Target sequence, a DUF4259 domain-containing protein from Gemmata: MGRWGTDTFQSDDACEYACGLARQLVAELDRFAADPELNVHDVDDEVAARLVVLAFLVERCRAHVDAAIVARWSARFLGVCDSDEGLDSYYRDEDVAPRRASIAAPLEAMQQRAG

Starting minibinder sequence: SSSSSLATILIKLLKVIVRLFGDEDDEESLEYLPEILEAFKGYAGVSEELFEQAVELIERVNEARESGEDAEEAIEEFREFVEALKAEAEKRSS

Here is the predicted structure of the unmutated complex.
């Protein structure tokens, strides 16, 4: 807010779209985190894609995210990645650490921004 | 969780990008958009051709602005592309 020295209709519209999408993504990520059936395929696909978009909205579109929630997501989603049936159950050994890092990166970025 | 859900998220992200085109003070954010779209295409279940078209249109907007040319035609083409994607996603959900 405050671009051009005053608020504009266009800045408010962009913020509204970004905030709405961010709220949707937060709700969906919370549902994944709460799902006792959550598996590494869900994290590697549905969760990872949502984390990338949400991190973009937080970093570039000033969407808000609660630091405590991001910390819980990190513990839950990376915990699934590190489990016995996690990333090493279907990625080649050389690909496990890079893939884990790419899933963690948007979480780390949001944690720094939220904090 | 389904591919249509990720396609809907992609369409909403593209609508955010259209709004950012209308705010020239966020030009630095526009430089990241091709990279974000490329990273996202593997998850969304949308054809590689459609992603490449979106990236190409964004690059045309950036090139027009950098050269001092009017980017309005490229921005309008991008808006039309987003509407076509939305219509396509709605058809597939029926």
């Amino acid at each position: 807010m405050g671009r051009w020295g005053t608020d504009t209709f266009q800045s408010d519209d962009a913020c509204e779209y970004a905030c709405g999408l961010a709220r949707q993504l937060v709700a969906e990520l919370d549902r994944f985190a709460a799902d006792p059936e959550l598996n590494v395929h869900d994290v590697d696909d549905e969760v990872a894609a949502r984390l990338v978009v949400l991190a973009f909205l937080v970093e570039r579109c000033r969407a808000h995210v609660d630091a405590a929630i991001v910390a819980r997501w990190s513990a839950r989603f990376l915990g699934v990645c590190d489990s016995d049936e996690g990333l090493d159950s279907y990625y080649r050994d050389e690909d496990v650490a890079p893939r884990r890092a790419s899933i963690a990166a948007p979480l780390e970025a949001m944690q720094q921004r939220a904090g | 969780s389904s591919s249509s859900s990720l396609a809907t998220i992609l369409i909403k992200l593209l609508k955010v990008i259209v709004r950012l085109f209308g705010d020239e003070d966020d030009e630095e954010s526009l430089e990241y958009l091709p990279e974000i779209l490329e990273a996202f295409k593997g998850y969304a279940g949308v054809s590689e051709e459609l992603f490449e078209q979106a990236v190409e249109l964004i690059e045309r907007v950036n090139e027009a602005r950098e050269s001092g040319e009017d980017a309005e035609e490229a921005i309008e083409e991008f808006r039309e592309f987003v509407e076509a994607l939305k219509a396509e996603a709605e058809k597939r959900s029926s």

The site was a helical surface of the target, with a nonpolar patch (L21, L25, A49, V53, F56, L57) bordered by Y17, Q24, D45, E46, R50 and R60. Binder helix 1 lay against it through L6, I9, K12, L13, V16, R19 and L20. Binder helix 2 added Y32, L33, I36 and F40, and the following loop supplied Y43. All structures and outcomes here were computed predictions, and binding was never measured. Each trial modified the baseline, the best design up to that point. Residues below belong to the binder unless assigned to the target.

Trial 1, L13→F/Y32→A, was predicted to strengthen binding and became the baseline. In helix 1, F13 kept the leucine's contacts with target V53 and F56, perhaps filling that space more fully. In helix 2, A32 gave up a hydrogen bond to target R60, which S29 took over. Neither substitution was tested alone.

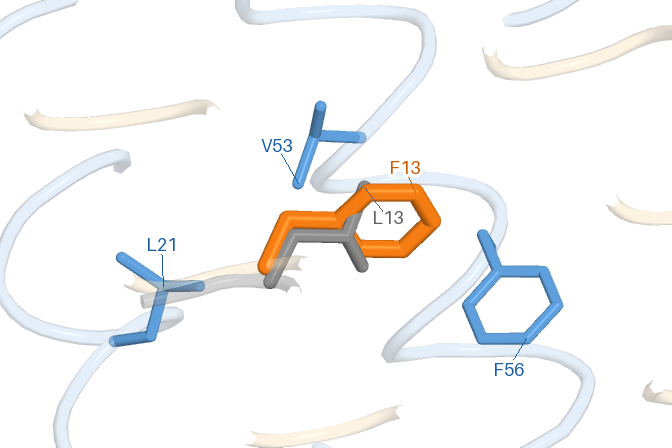
L13→F is shown beside target L21, V53 and F56, with the old side chain gray, the new one orange and target residues blue. The close-ups each come from a single predicted structure, whose polar contacts are dashed; only those that persist from model to model count as bonds in the text.

In trial 2, S4→E/I9→Y greatly weakened predicted binding and was discarded. S4, in the N-terminal loop, had hydrogen-bonded to target Q24, E28 and R50, while I9 in helix 1 had rested against target L25 and R50. The variant could not be placed reliably, so repulsion from target E28 and crowding by the tyrosine were only possible explanations.

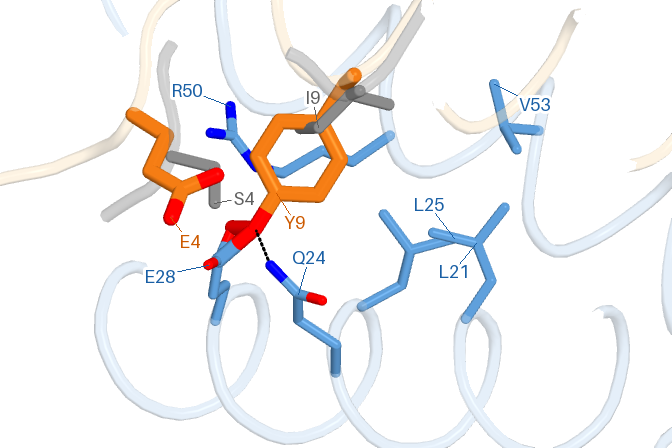
S4→E and I9→Y are shown with target Q24, L25, E28 and R50.

Trial 3 introduced L33→S/A39→Y in helix 2, and predicted binding fell sharply, leaving the baseline in place. L33 had touched target F56, and A39 target V52. No dependable complex emerged, possibly because serine removed nonpolar surface or tyrosine overfilled the alanine's space.

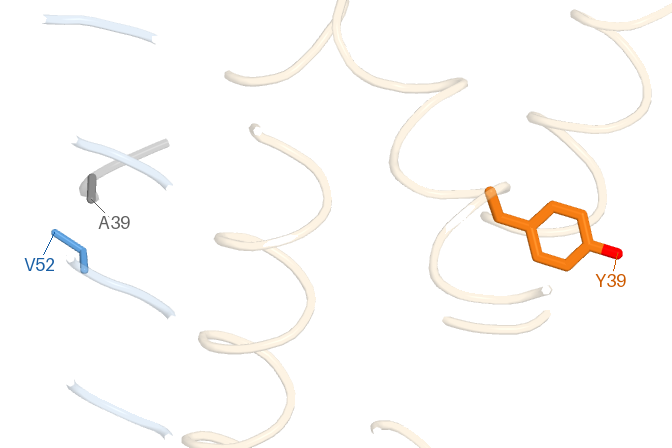
A39→Y is shown near target V52, with the variant superimposed on the earlier pose.

In trial 4, S4→D/S29→E/A39→K left predicted binding about the same and was not adopted. D4 preserved the hydrogen bond to target Q24 and the backbone bonds, but placed a negative charge near target E28. In helix 2, E29 touched target R60 without the serine's hydrogen bond, and K39 lost contact with target V52. These lost interactions thus appeared dispensable in this combination.

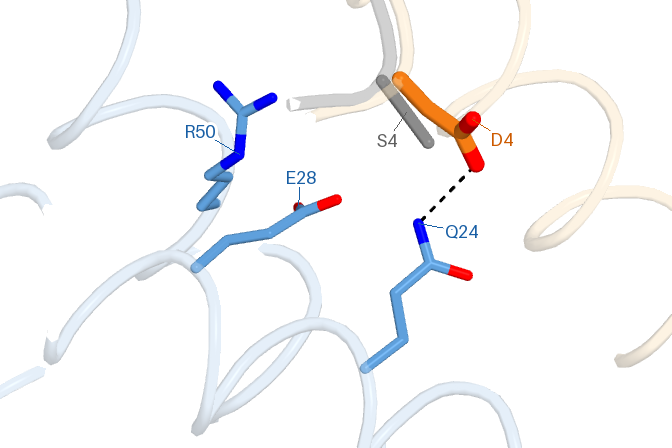
S4→D is shown with target Q24, E28 and R50.

Trial 5, I9→V/S29→E/Y43→L, was predicted to weaken binding greatly and was rejected. I9 had met target L25 and R50, S29 had bonded to target R60, and loop residue Y43 had touched target D45. Disturbing several parts of the interface together may have been too much, but the variant's placement was too uncertain to tell.

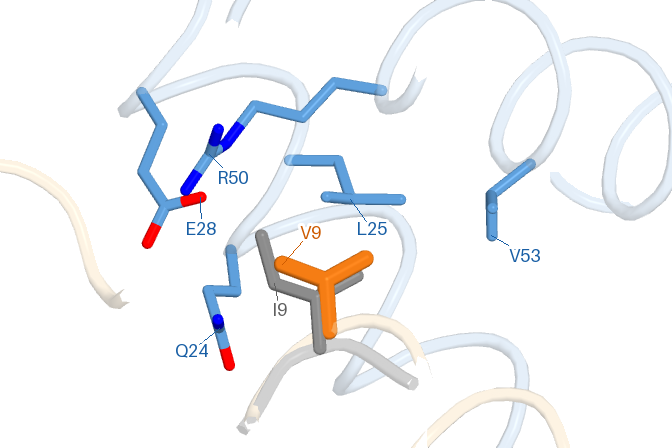
I9→V is shown with target L25, R50 and V53.

Trial 6 tested S4→W/K12→L, which gave much weaker predicted binding and was set aside. K12 in helix 1 had lain against target L21 and hydrogen-bonded to target Q24, also a partner of S4. The variant had no reliable binding mode, plausibly because the hydrophobic replacements served this polar edge poorly.

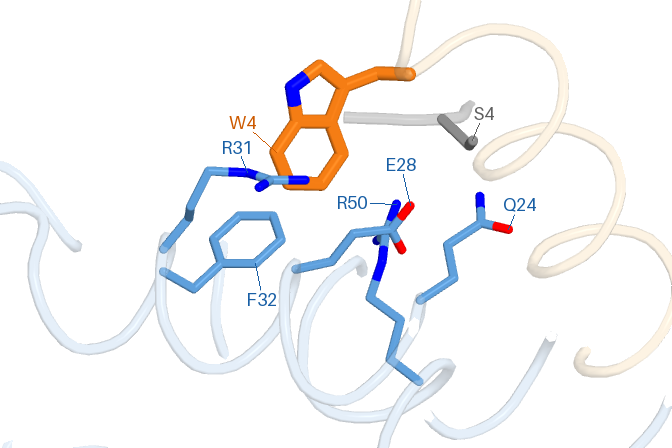
S4→W is shown with target Q24, E28, R31, F32 and R50.

In trial 7, G22→E/S29→E/A44→P strengthened predicted binding and was carried forward. Position 22 in helix 1 and loop position 44 made no consistent target contact before or after. E29 lost the serine's bond to target R60 and approached the like-charged target E59, so local contacts did not explain the gain. Elsewhere, L6 reached target R50, K12 met target Y17, and Y43 hydrogen-bonded to target E46, suggesting a subtle repositioning.

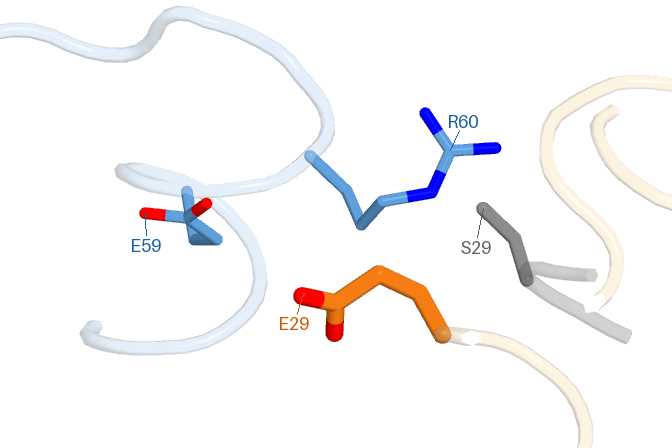
S29→E is shown with target E59 and R60.

Trial 8, K12→F/V16→S in helix 1, severely weakened predicted binding and was dropped. K12 had engaged target Y17, L21 and Q24, and V16 had nestled among target Y17, A18 and L57. No trustworthy pose was found. Phenylalanine could not supply the lysine's hydrogen bond, and serine put a hydroxyl at a largely nonpolar site; either might have been responsible.

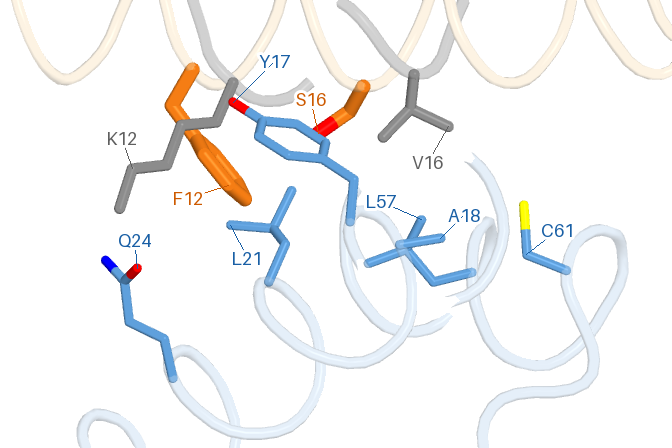
K12→F and V16→S are overlaid on the earlier pose beside target Y17, A18, L21, Q24 and L57.

With I9→V/K15→T/S94→Q in trial 9, predicted binding strengthened, giving a new baseline. In helix 1, V9 kept target L25 but no longer reached target R50, and T15 touched target Y17 as the lysine had. The C-terminal residue 94 stayed out of the interface. These contacts did not account for the gain, although the contrast with trial 5 showed that valine was acceptable in some combinations.

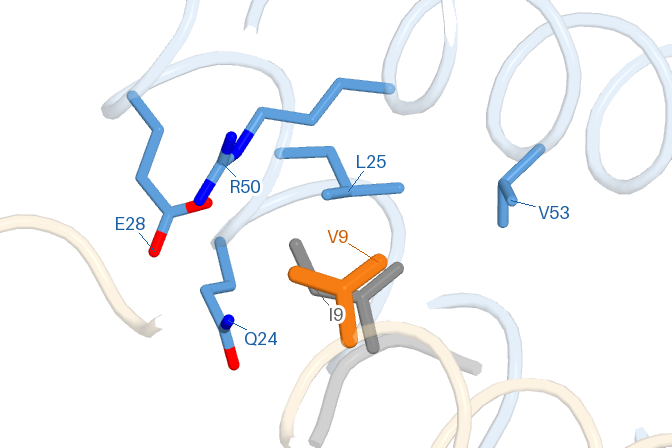
I9→V is shown among target Q24, L25, E28, R50 and V53.

Trial 10, F13→Y/L30→R, was predicted to weaken binding substantially, and the baseline stood. Y13 still met target V53 and F56, whereas R30 in helix 2 lost the leucine's contact with target R60. Burying a hydroxyl against nonpolar residues, or bringing two arginines together, could have been costly.

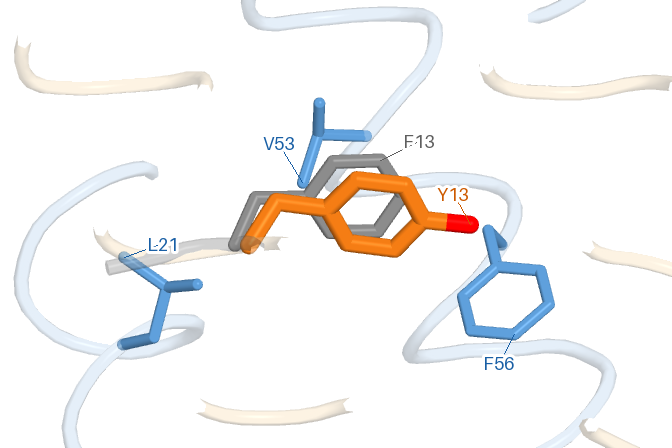
F13→Y is shown with target L21, V53 and F56.

In trial 11, R19→V/E22→D/D26→N weakened predicted binding and was not kept. In helix 1, V19 retained target A14 but lost target Y17, perhaps being too short to cover the ring. D22 and loop residue N26 gave up glancing contacts with target Q10 and R60, respectively, and Y43 lost its bond to target E46.

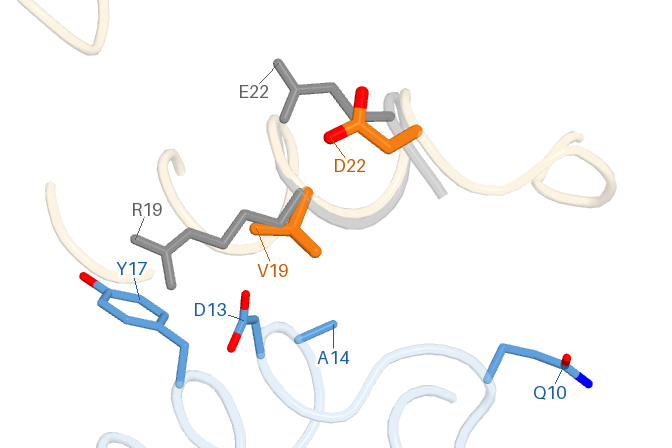
R19→V and E22→D are shown with target Q10, D13, A14 and Y17.

Trial 12, F13→L/T15→I, made no appreciable difference to predicted binding, so the baseline was retained. L13 still contacted target V53 and F56, and I15 target Y17. Either leucine or phenylalanine seemed to suit position 13, which cautioned against crediting trial 1 to the ring alone.

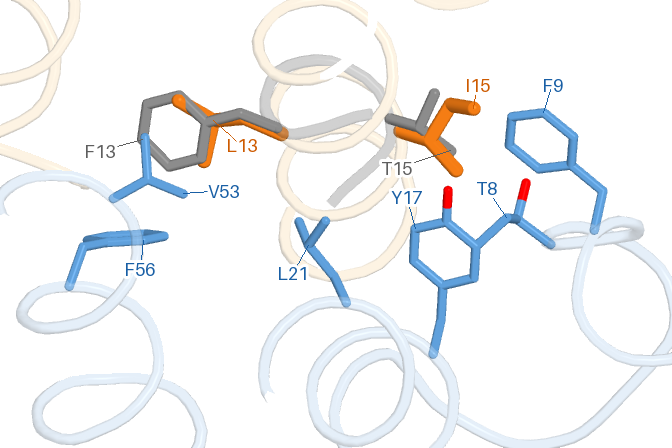
F13→L and T15→I are shown with target Y17, L21, V53 and F56.

Trial 13 combined V16→Y/E22→Y/L33→V, which was predicted to weaken binding and was rejected. Y16 kept the valine's partners and added target A14, F56 and C61, but L20 lost the latter two. V33 no longer reached target F56, and Y22 made no lasting contact. The large ring at position 16 may have displaced its neighbor from an existing fit.

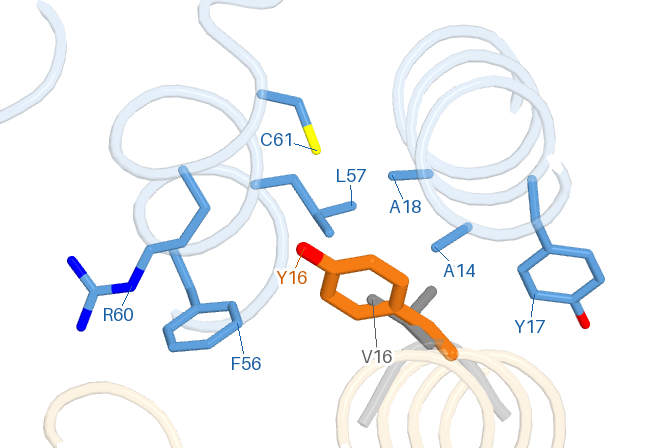
V16→Y is shown with target A14, Y17, A18, F56, L57 and C61.

After R19→N/E22→L/D25→E in trial 14, predicted binding was essentially unchanged, and the baseline stayed. N19 only grazed target A14 and Y17, L22 left target Q10, and loop residue E25 approached the like-charged target D7. Close packing at position 19 therefore seemed inessential, making it an incomplete explanation for trial 11.

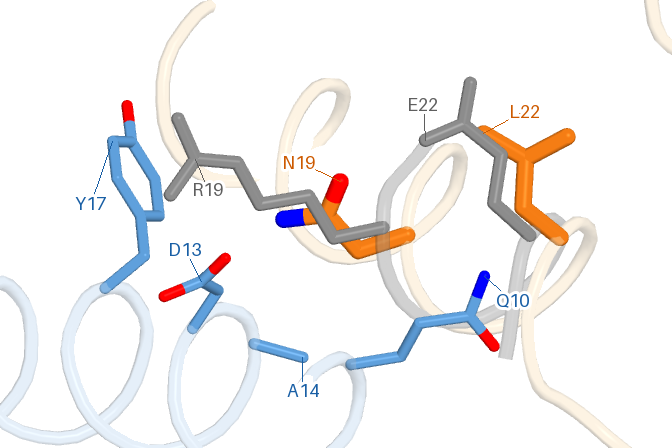
R19→N and E22→L are shown with target Q10, D13, A14 and Y17.

Trial 15, L20→W/D26→Q, weakened predicted binding and was discarded. In helix 1, W20 kept target F56 but exchanged target C61 for target F9 and R60, while Q26 hydrogen-bonded to the backbone of target T8. V16 lost target L57, suggesting that the new peripheral contacts came at the expense of central packing.

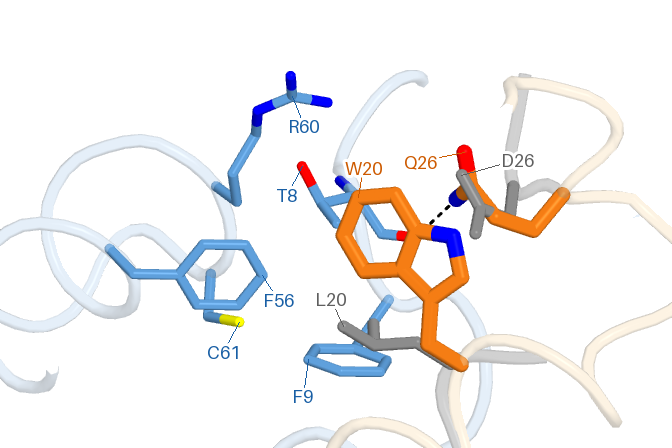
L20→W and D26→Q are shown with target T8, F9, F56, R60 and C61.

In trial 16, R19→M/Y43→L was predicted to strengthen binding and became the baseline. M19 covered target A14 and Y17 as arginine had, and its flexible, uncharged chain may have suited them better. L43 rested on target D45 in place of the tyrosine's bond to target E46, and L6 lost target A49. The two substitutions' contributions could not be separated.

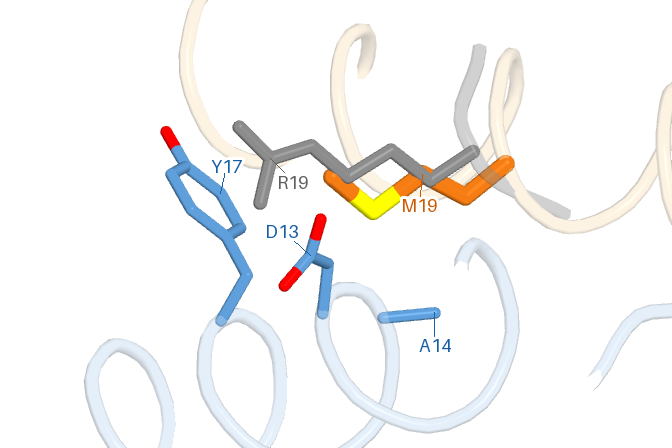
R19→M is shown with target D13, A14 and Y17.

Trial 17 placed L33→M/F40→L in helix 2; predicted binding weakened and the variant was dropped. M33 still touched target F56, and L40 kept target A49 but traded target V53 for V52. D26 lost a salt bridge to target R60, and L43 left target D45, while D23 and D25 reached target Q10. Removing the aromatic ring may have shifted how the helix sat.

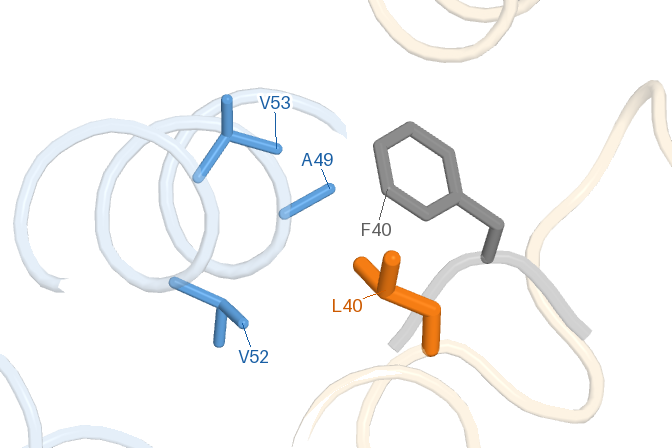
F40→L is shown with target A49, V52 and V53.

The best design came from trial 16 and was predicted to bind far more strongly than the start, with a confidently modelled interface: SSSSSLATVLIKFLTVIVMLFEDEDDEEELEALPEILEAFKGLPGVSEELFEQAVELIERVNEARESGEDAEEAIEEFREFVEALKAEAEKRSQ

It carried I9→V/L13→F/K15→T/R19→M/G22→E/S29→E/Y32→A/Y43→L/A44→P/S94→Q. These included every substitution from trial 5, so a combination disfavored in one background was accommodated in another.

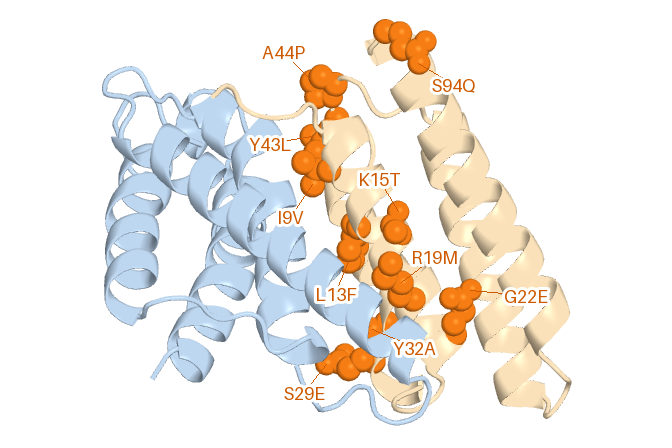
The final complex is shown with the target pale blue, the binder pale orange and side chains that differ from the start as orange spheres.

Overall, the predictions favored a nonpolar face of moderate bulk on helix 1: valine or isoleucine at 9 against target L25, phenylalanine or leucine at 13 against target V53 and F56, V16 against target Y17, A18 and L57, and L20 against target F56 and C61. On helix 2, they favored keeping L33 and I36 on target F56 and the aromatic F40 on target A49 and V53. At the polar edge, a small hydrogen-bonding residue at 4 and lysine at 12 engaged target Q24. The best design also placed M19 over target A14 and Y17, D26 in a salt bridge with target R60, and L43 beside target D45.

The predictions disfavored variants with aromatic replacements at 4, 9, 12, 16, 20 or 39, hydroxyl groups at 13, 16 or 33, or smaller residues at 33 or 40. Because every trial changed several residues, these preferences remained inferences from combinations.